# Designing a minibinder for a ubiquitin-like domain-containing protein from Sphaerosporella brunnea

Target sequence: MGKNQRSTPPDGADIVVVITAHGLIDPMTIRVPAGETLQWLCYLLAHEFGIVSDHIVFIDEEGNSLPPMNHRVANLCYHGLQYQQFPRGWGYRFEAVIDE

Starting minibinder: SLSKEQKIAIKSLMHSTFMAKYGPDPEERKEYKKKAKEDYEKVKKLLGDKAVQELEENRKGSLIFDKEILN

A model of the two together, with the target as the first chain:
Amino acid sequence: MGKNQRSTPPDGADIVVVITAHGLIDPMTIRVPAGETLQWLCYLLAHEFGIVSDHIVFIDEEGNSLPPMNHRVANLCYHGLQYQQFPRGWGYRFEAVIDE
Amino acid sequence: SLSKEQKIAIKSLMHSTFMAKYGPDPEERKEYKKKAKEDYEKVKKLLGDKAVQELEENRKGSLIFDKEILN
Repeated sequence: MGKNQRSTPPDGADIVVVITAHGLIDPMTIRVPAGETLQWLCYLLAHEFGIVSDHIVFIDEEGNSLPPMNHRVANLCYHGLQYQQFPRGWGYRFEAVIDE
Repeated sequence: SLSKEQKIAIKSLMHSTFMAKYGPDPEERKEYKKKAKEDYEKVKKLLGDKAVQELEENRKGSLIFDKEILN
């Protein structure tokens, strides 16, 4: 029953993020708590990896900018990203670029 | 001023502690918790206690000093 949610996340579901950041953050698969925003993720990465948060830009696999940082990670399907199944759970793939 | 070996150890600790908290499944988180303890000991050995204390003061609240992960 729950395996049939293919276009949007269920309410309250944690989101798997497959994220790549060359040079500063090794590629990783993480679980983002439900309700958290791109801004939350940006601040978290900046704090834990010693990066200036203003320098972090999220882009999709085609190089397009993600929506504004106040958007919830769960809602990226409404902004051009595909909610999809990865080996470790359902979510999104995108990149963090350090724009210095 | 940090050596290449010291930087690598710190980067490994950052990654392992991050994955210990935010990894996608419980088994992976447990494995990274074990690795984080090993990484922390390596950082202490390479930097010495004084330098680790200074790092903690500069990185307040960072997962690399989280007692729940490293305990």

All structures here, and all verdicts on whether a mutation helps, harms or preserves binding, come from computation rather than measurement.

## Around target E48 and M28

What does R29I/L63F do to the starting design?

Result: The mutant is a poorer predicted binder. I29 removes a likely repulsion with target R31, but F63 only grazes target E48, which leucine leaned on and hydrogen-bonded through its backbone. The binder shifts, and its Y22 loses target R31 and W40. Either mutation could be responsible.

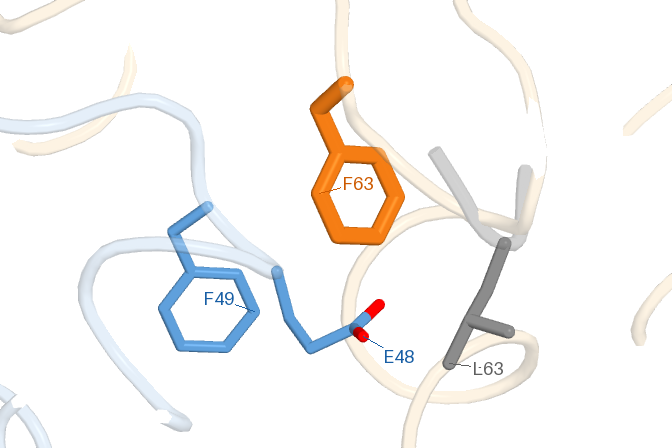
L63F near target E48 and F49, with the old side chain gray, the new one orange and target residues blue. These views use one predicted model apiece and draw its polar contacts as dashes; the description keeps to bonds found in a majority of the models.

What about H15A/E28D?

Result: This is a better predicted binder and becomes the parent sequence. Histidine hardly reached the target, whereas A15 nestles against target L24 and M28, perhaps because a small side chain lets the first helix settle closer. D28 keeps the salt bridge to target R88. In the shifted pose, binder K11 gains a hydrogen bond to the target H22 backbone and binder K21 pairs with target E48. The gain belongs to the two mutations jointly.

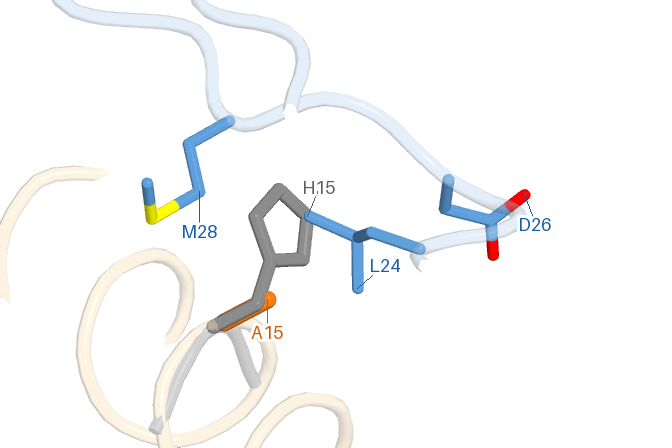
H15A beside target L24, D26 and M28.

## The hydrophobic patch and the binder's loops

How does F18W/P24D fare?

Result: Predicted binding is far poorer, with no reliable pose. In the parent sequence, F18 sits among target M28, I30, L44, L45 and F49, while P24, just after the first helix, rests on target T29, R31 and R88. Two well-connected positions change at once.

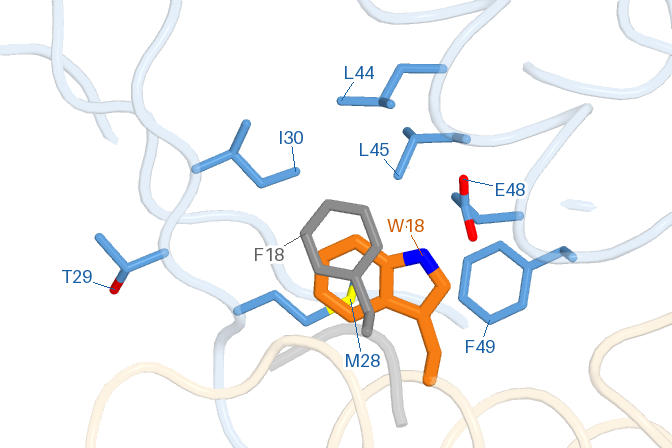
F18W among target M28, I30, L44, L45 and F49.

And F18W alone?

Result: It too is a much poorer predicted binder and cannot be placed confidently. Tryptophan is therefore enough to cause such a loss, possibly because its double ring is too bulky for the hydrophobic patch.

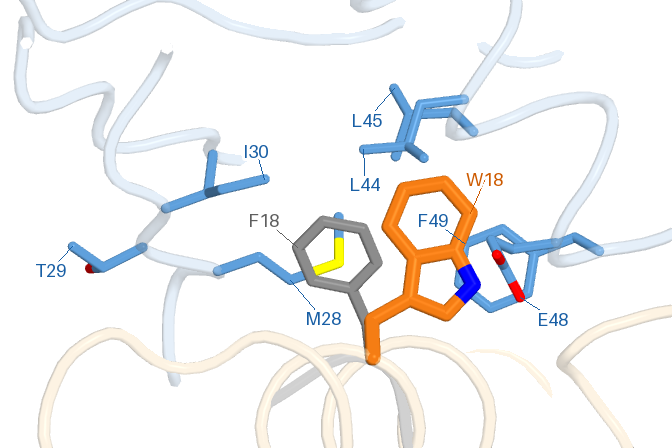
F18W laid onto the earlier pose, with target M28, I30, L44 and L45.

What happens with P24R/L63S?

Result: A far poorer predicted binder emerges, without a dependable pose. Arginine would bring positive charge toward target R31 and R88, and serine would give up much of leucine's packing surface against target E48 and F49. Both are plausible costs.

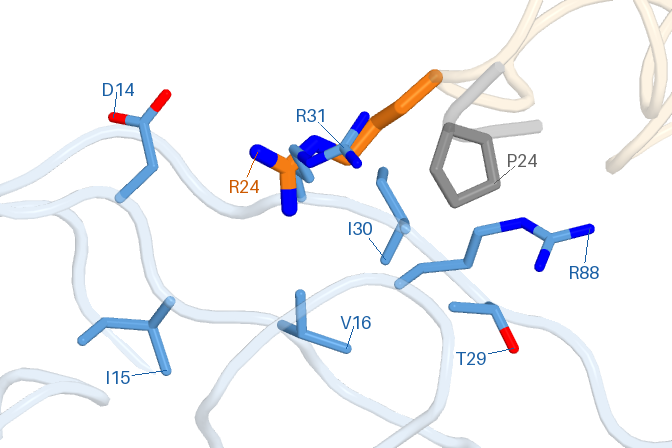
P24R laid onto the earlier pose, near target T29, R31 and R88.

Where does F18N/D25A lead?

Result: It leads to a much poorer predicted binder with no credible docking. Asparagine puts a small polar group where a ring met greasy side chains, and alanine cannot form the salt bridges D25 made with target R31 and R88.

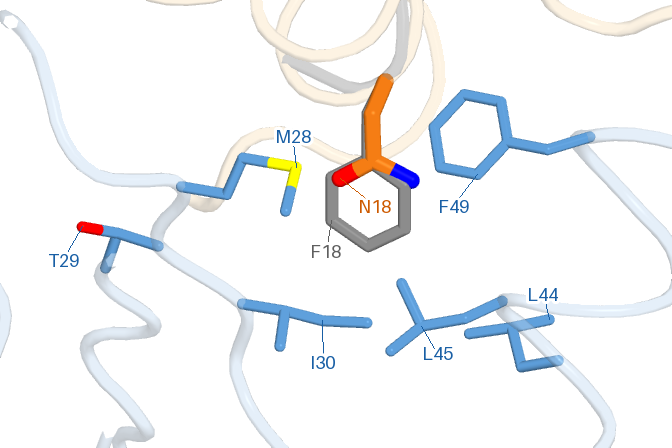
F18N laid onto the earlier pose, facing target M28, I30, L44 and L45.

How does F18Y/L63H compare?

Result: This mutant is also a far poorer predicted binder, its placement uncertain. Tyrosine adds a hydroxyl that may be costly to bury, while histidine replaces the leucine lying against target E48 and F49. Their effects cannot be separated.

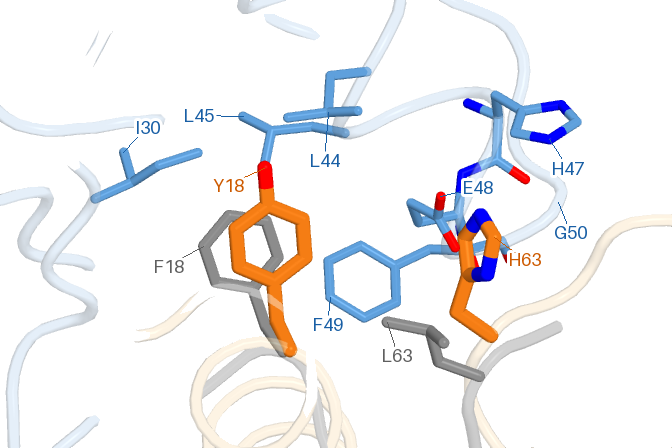
F18Y/L63H laid onto the earlier pose, near target L44, L45, E48 and F49.

What does F18M do?

Result: It makes a much poorer predicted binder, again lacking a trustworthy pose. Methionine is hydrophobic but flexible and not flat, so the patch seems to want phenylalanine's shape as well as its greasiness.

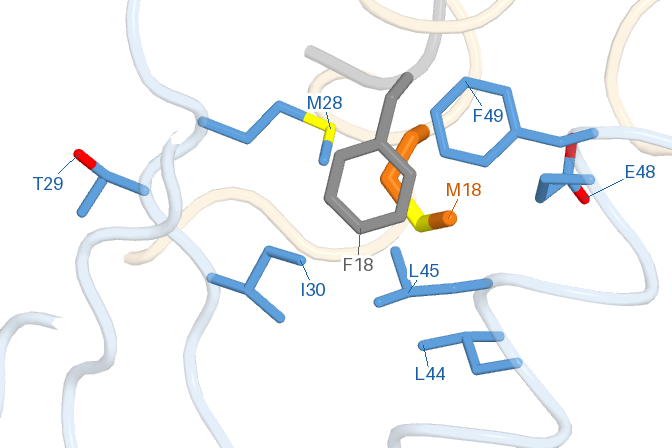
F18M among target M28, I30, L44, L45 and F49.

## Beside target F49

What is the effect of R59H?

Result: The mutant is about as good a predicted binder as the parent sequence, which is retained. Arginine and histidine both merely brush target F49 and G50, so this loop position apparently has little at stake.

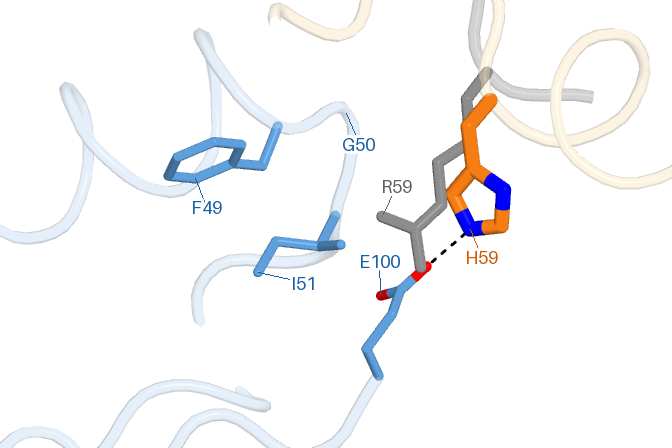
R59H near target F49, G50 and I51.

And M14K?

Result: The mutant is a better predicted binder and takes over as the parent sequence. Lysine lies against target F49 as methionine did, presumably using its hydrocarbon stem. The pose shifts, and binder F18 loses touch with that residue. These contacts do not explain the gain.

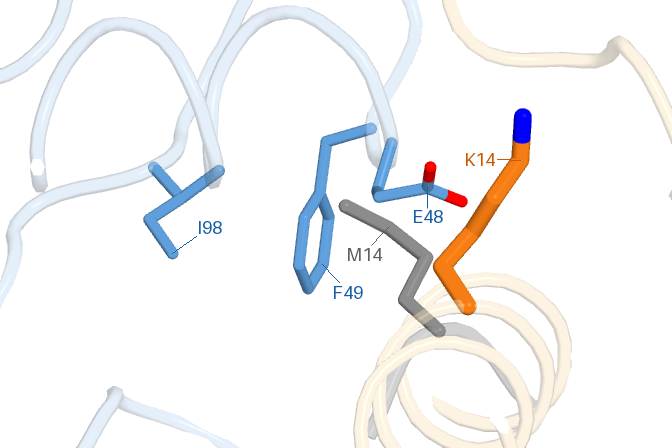
M14K beside target E48, F49 and I98.

## Along the first helix and toward target R88

How does K11Y/K21I fare?

Result: It is a far poorer predicted binder. K11 hydrogen-bonded to the target H22 backbone, lay against target L24 and paired with target D99, while tyrosine only skims H22. K21 formed a salt bridge with target E48, and isoleucine finds no lasting contact. Losing both charge pairs probably matters.

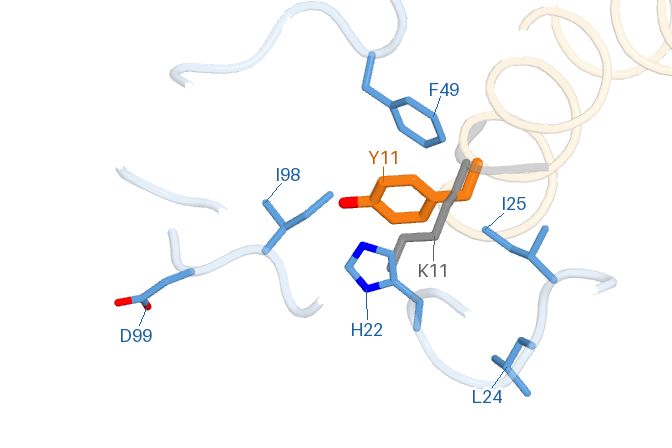
K11Y near target H22, L24 and D99.

What comes of K14R/P24F?

Result: The mutant is a poorer predicted binder. R14 still lies on target F49, and F24 reaches additional target residues, V16 and I30. However, position 24 loses its backbone hydrogen bond to target R31, binder D25 loses its salt bridge there, and binder Y22 leaves target I30. The larger ring may disturb its neighbors, though K14R could contribute.

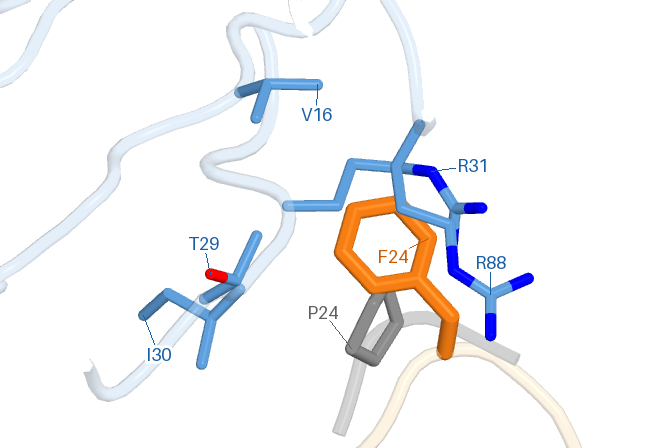
P24F against target V16, T29, I30, R31 and R88.

What about K11Q/Y22M?

Result: Here the design is a much poorer predicted binder. Neutral glutamine keeps neither lysine's hydrogen bond nor its salt bridge. Y22 touched target I30, L44 and E48 and hydrogen-bonded to E48, but methionine, with no ring or hydroxyl, retains only L44.

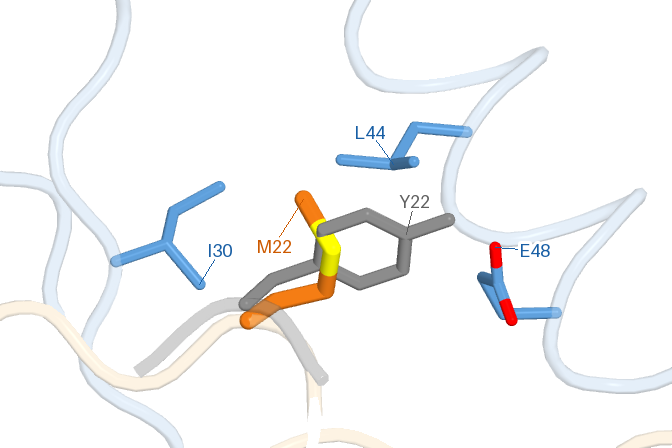
Y22M near target I30, L44 and E48.

What does D28S/G61V change?

Result: It yields a far poorer predicted binder. Serine cannot maintain the salt bridge from the second helix to target R88, and binder D25 also loses target R31. Glycine had only faint contact with the target and valine has nothing steady, although its branched side chain might strain the loop.

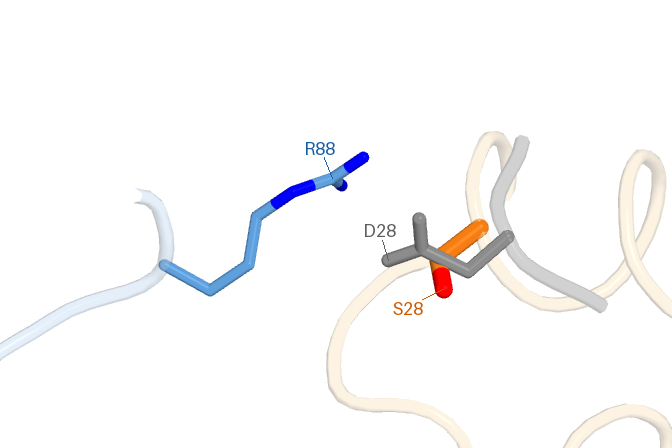
D28S beside target R88.

How does G23Q/D28E compare?

Result: The mutant is a poorer predicted binder. E28 keeps the bridge to target R88, and glutamine, like glycine, makes only glancing contact. Yet binder P24 and D25 both lose their polar links to target R31. The turn may need glycine's flexibility, or the shorter acid may position it better.

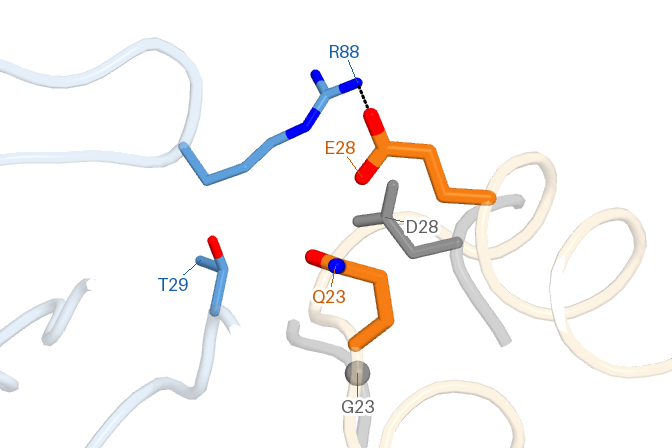
G23Q/D28E near target T29 and R88.

## The target loop from G23 to D26

What happens with S12N/D39N?

Result: This mutant is a better predicted binder and is the new parent sequence. Serine scarcely reached target L24, but N12 packs against target L24 and I25 and hydrogen-bonds to the backbone of target G23 and I25, a natural role for an amide. Binder Y32 and K35 also engage target D26. Position 39 makes no steady contact before or after, so S12N is the likelier contributor, though it is not tested alone.

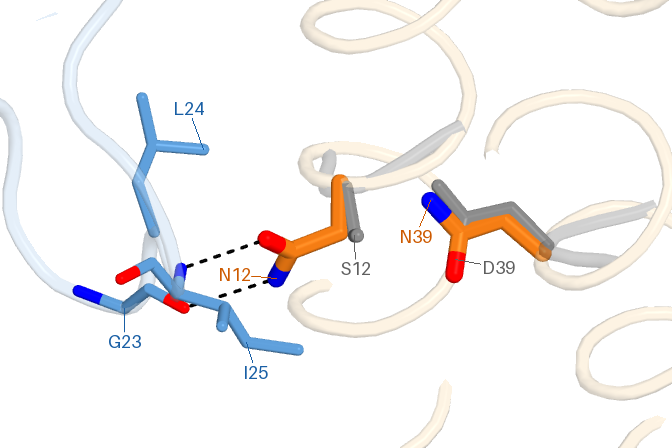
S12N/D39N, with target G23, L24 and I25.

And N12G/F18M?

Result: The pair gives a much poorer predicted binder. Glycine forfeits the amide's hydrogen bonds, and binder Y32 and K35 let go of target D26. This time M18 touches the same target residues as phenylalanine, but its earlier solo showing suggests that it may still fit less well.

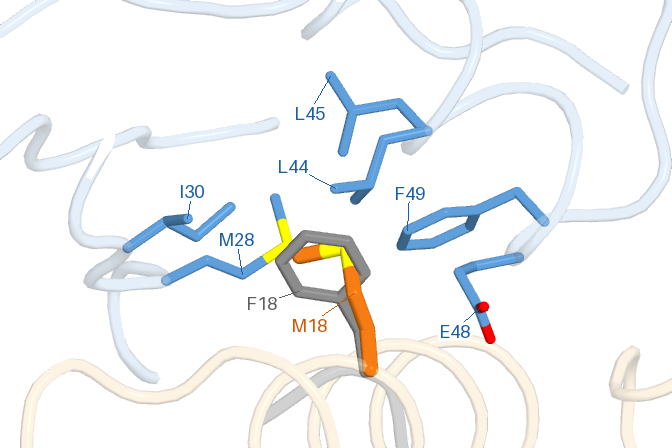
F18M among target M28, I30, L44, L45 and E48.

## Target F49 and R31

What does K14E/P24D do?

Result: The mutant is a far poorer predicted binder. E14 stays against target F49 but lacks the hydrogen bond that lysine now makes to its backbone. D24 gains a salt bridge to target R31 while giving up proline's contacts with target T29 and R88. As the pose shifts, binder D25 loses target R31 and binder K21 loses target E48, so the new charge pair comes at the expense of existing ones.

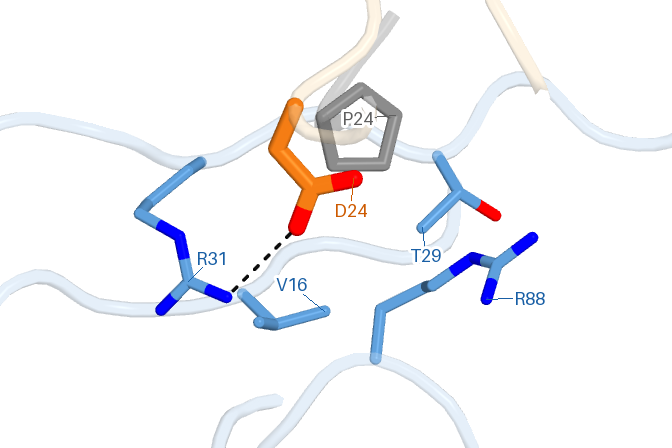
P24D near target T29, R31 and R88.

## What this target wants

The best design carries S12N/M14K/H15A/E28D/D39N. It is a far better predicted binder than the starting design, with a confidently modelled interface.

Final sequence: SLSKEQKIAIKNLKASTFMAKYGPDPEDRKEYKKKAKENYEKVKKLLGDKAVQELEENRKGSLIFDKEILN

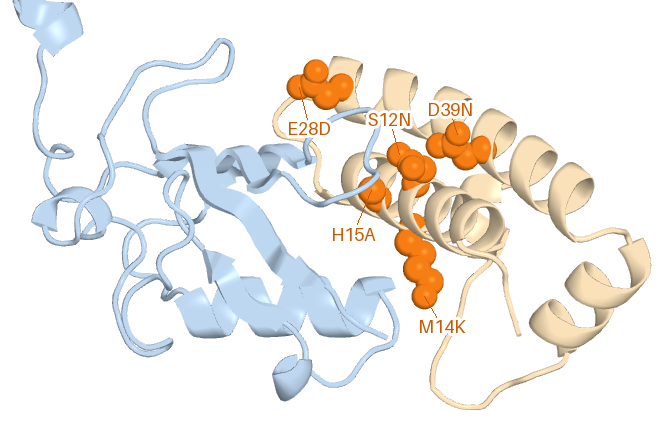
The final complex, with the target pale blue, the binder pale orange and side chains that differ from the start shown as orange spheres.

The predictions favor an interface built on the binder's first helix. At its center, F18 meets target M28, I30, L44 and L45, flanked by a small A15, a hydrophobic M19 and the ring and hydroxyl of Y22. Around these, they favor an amide at 12 for the target's loop backbone, and lysines at 11, 14 and 21 to reach target H22, F49 and E48 respectively.

Beyond that helix, the preferred arrangement keeps G23 and P24 in the turn, with aspartates at 25 and 28 facing the target's positive R31 and R88 patch. Binder Y32 and K35 hold target D26, while position 59 looks tolerant.

The predictions argue most firmly against replacing F18, even with another hydrophobic residue. They also disfavor removing the lysines or aspartates and replacing P24, Y22 or L63, although that evidence comes from paired mutations.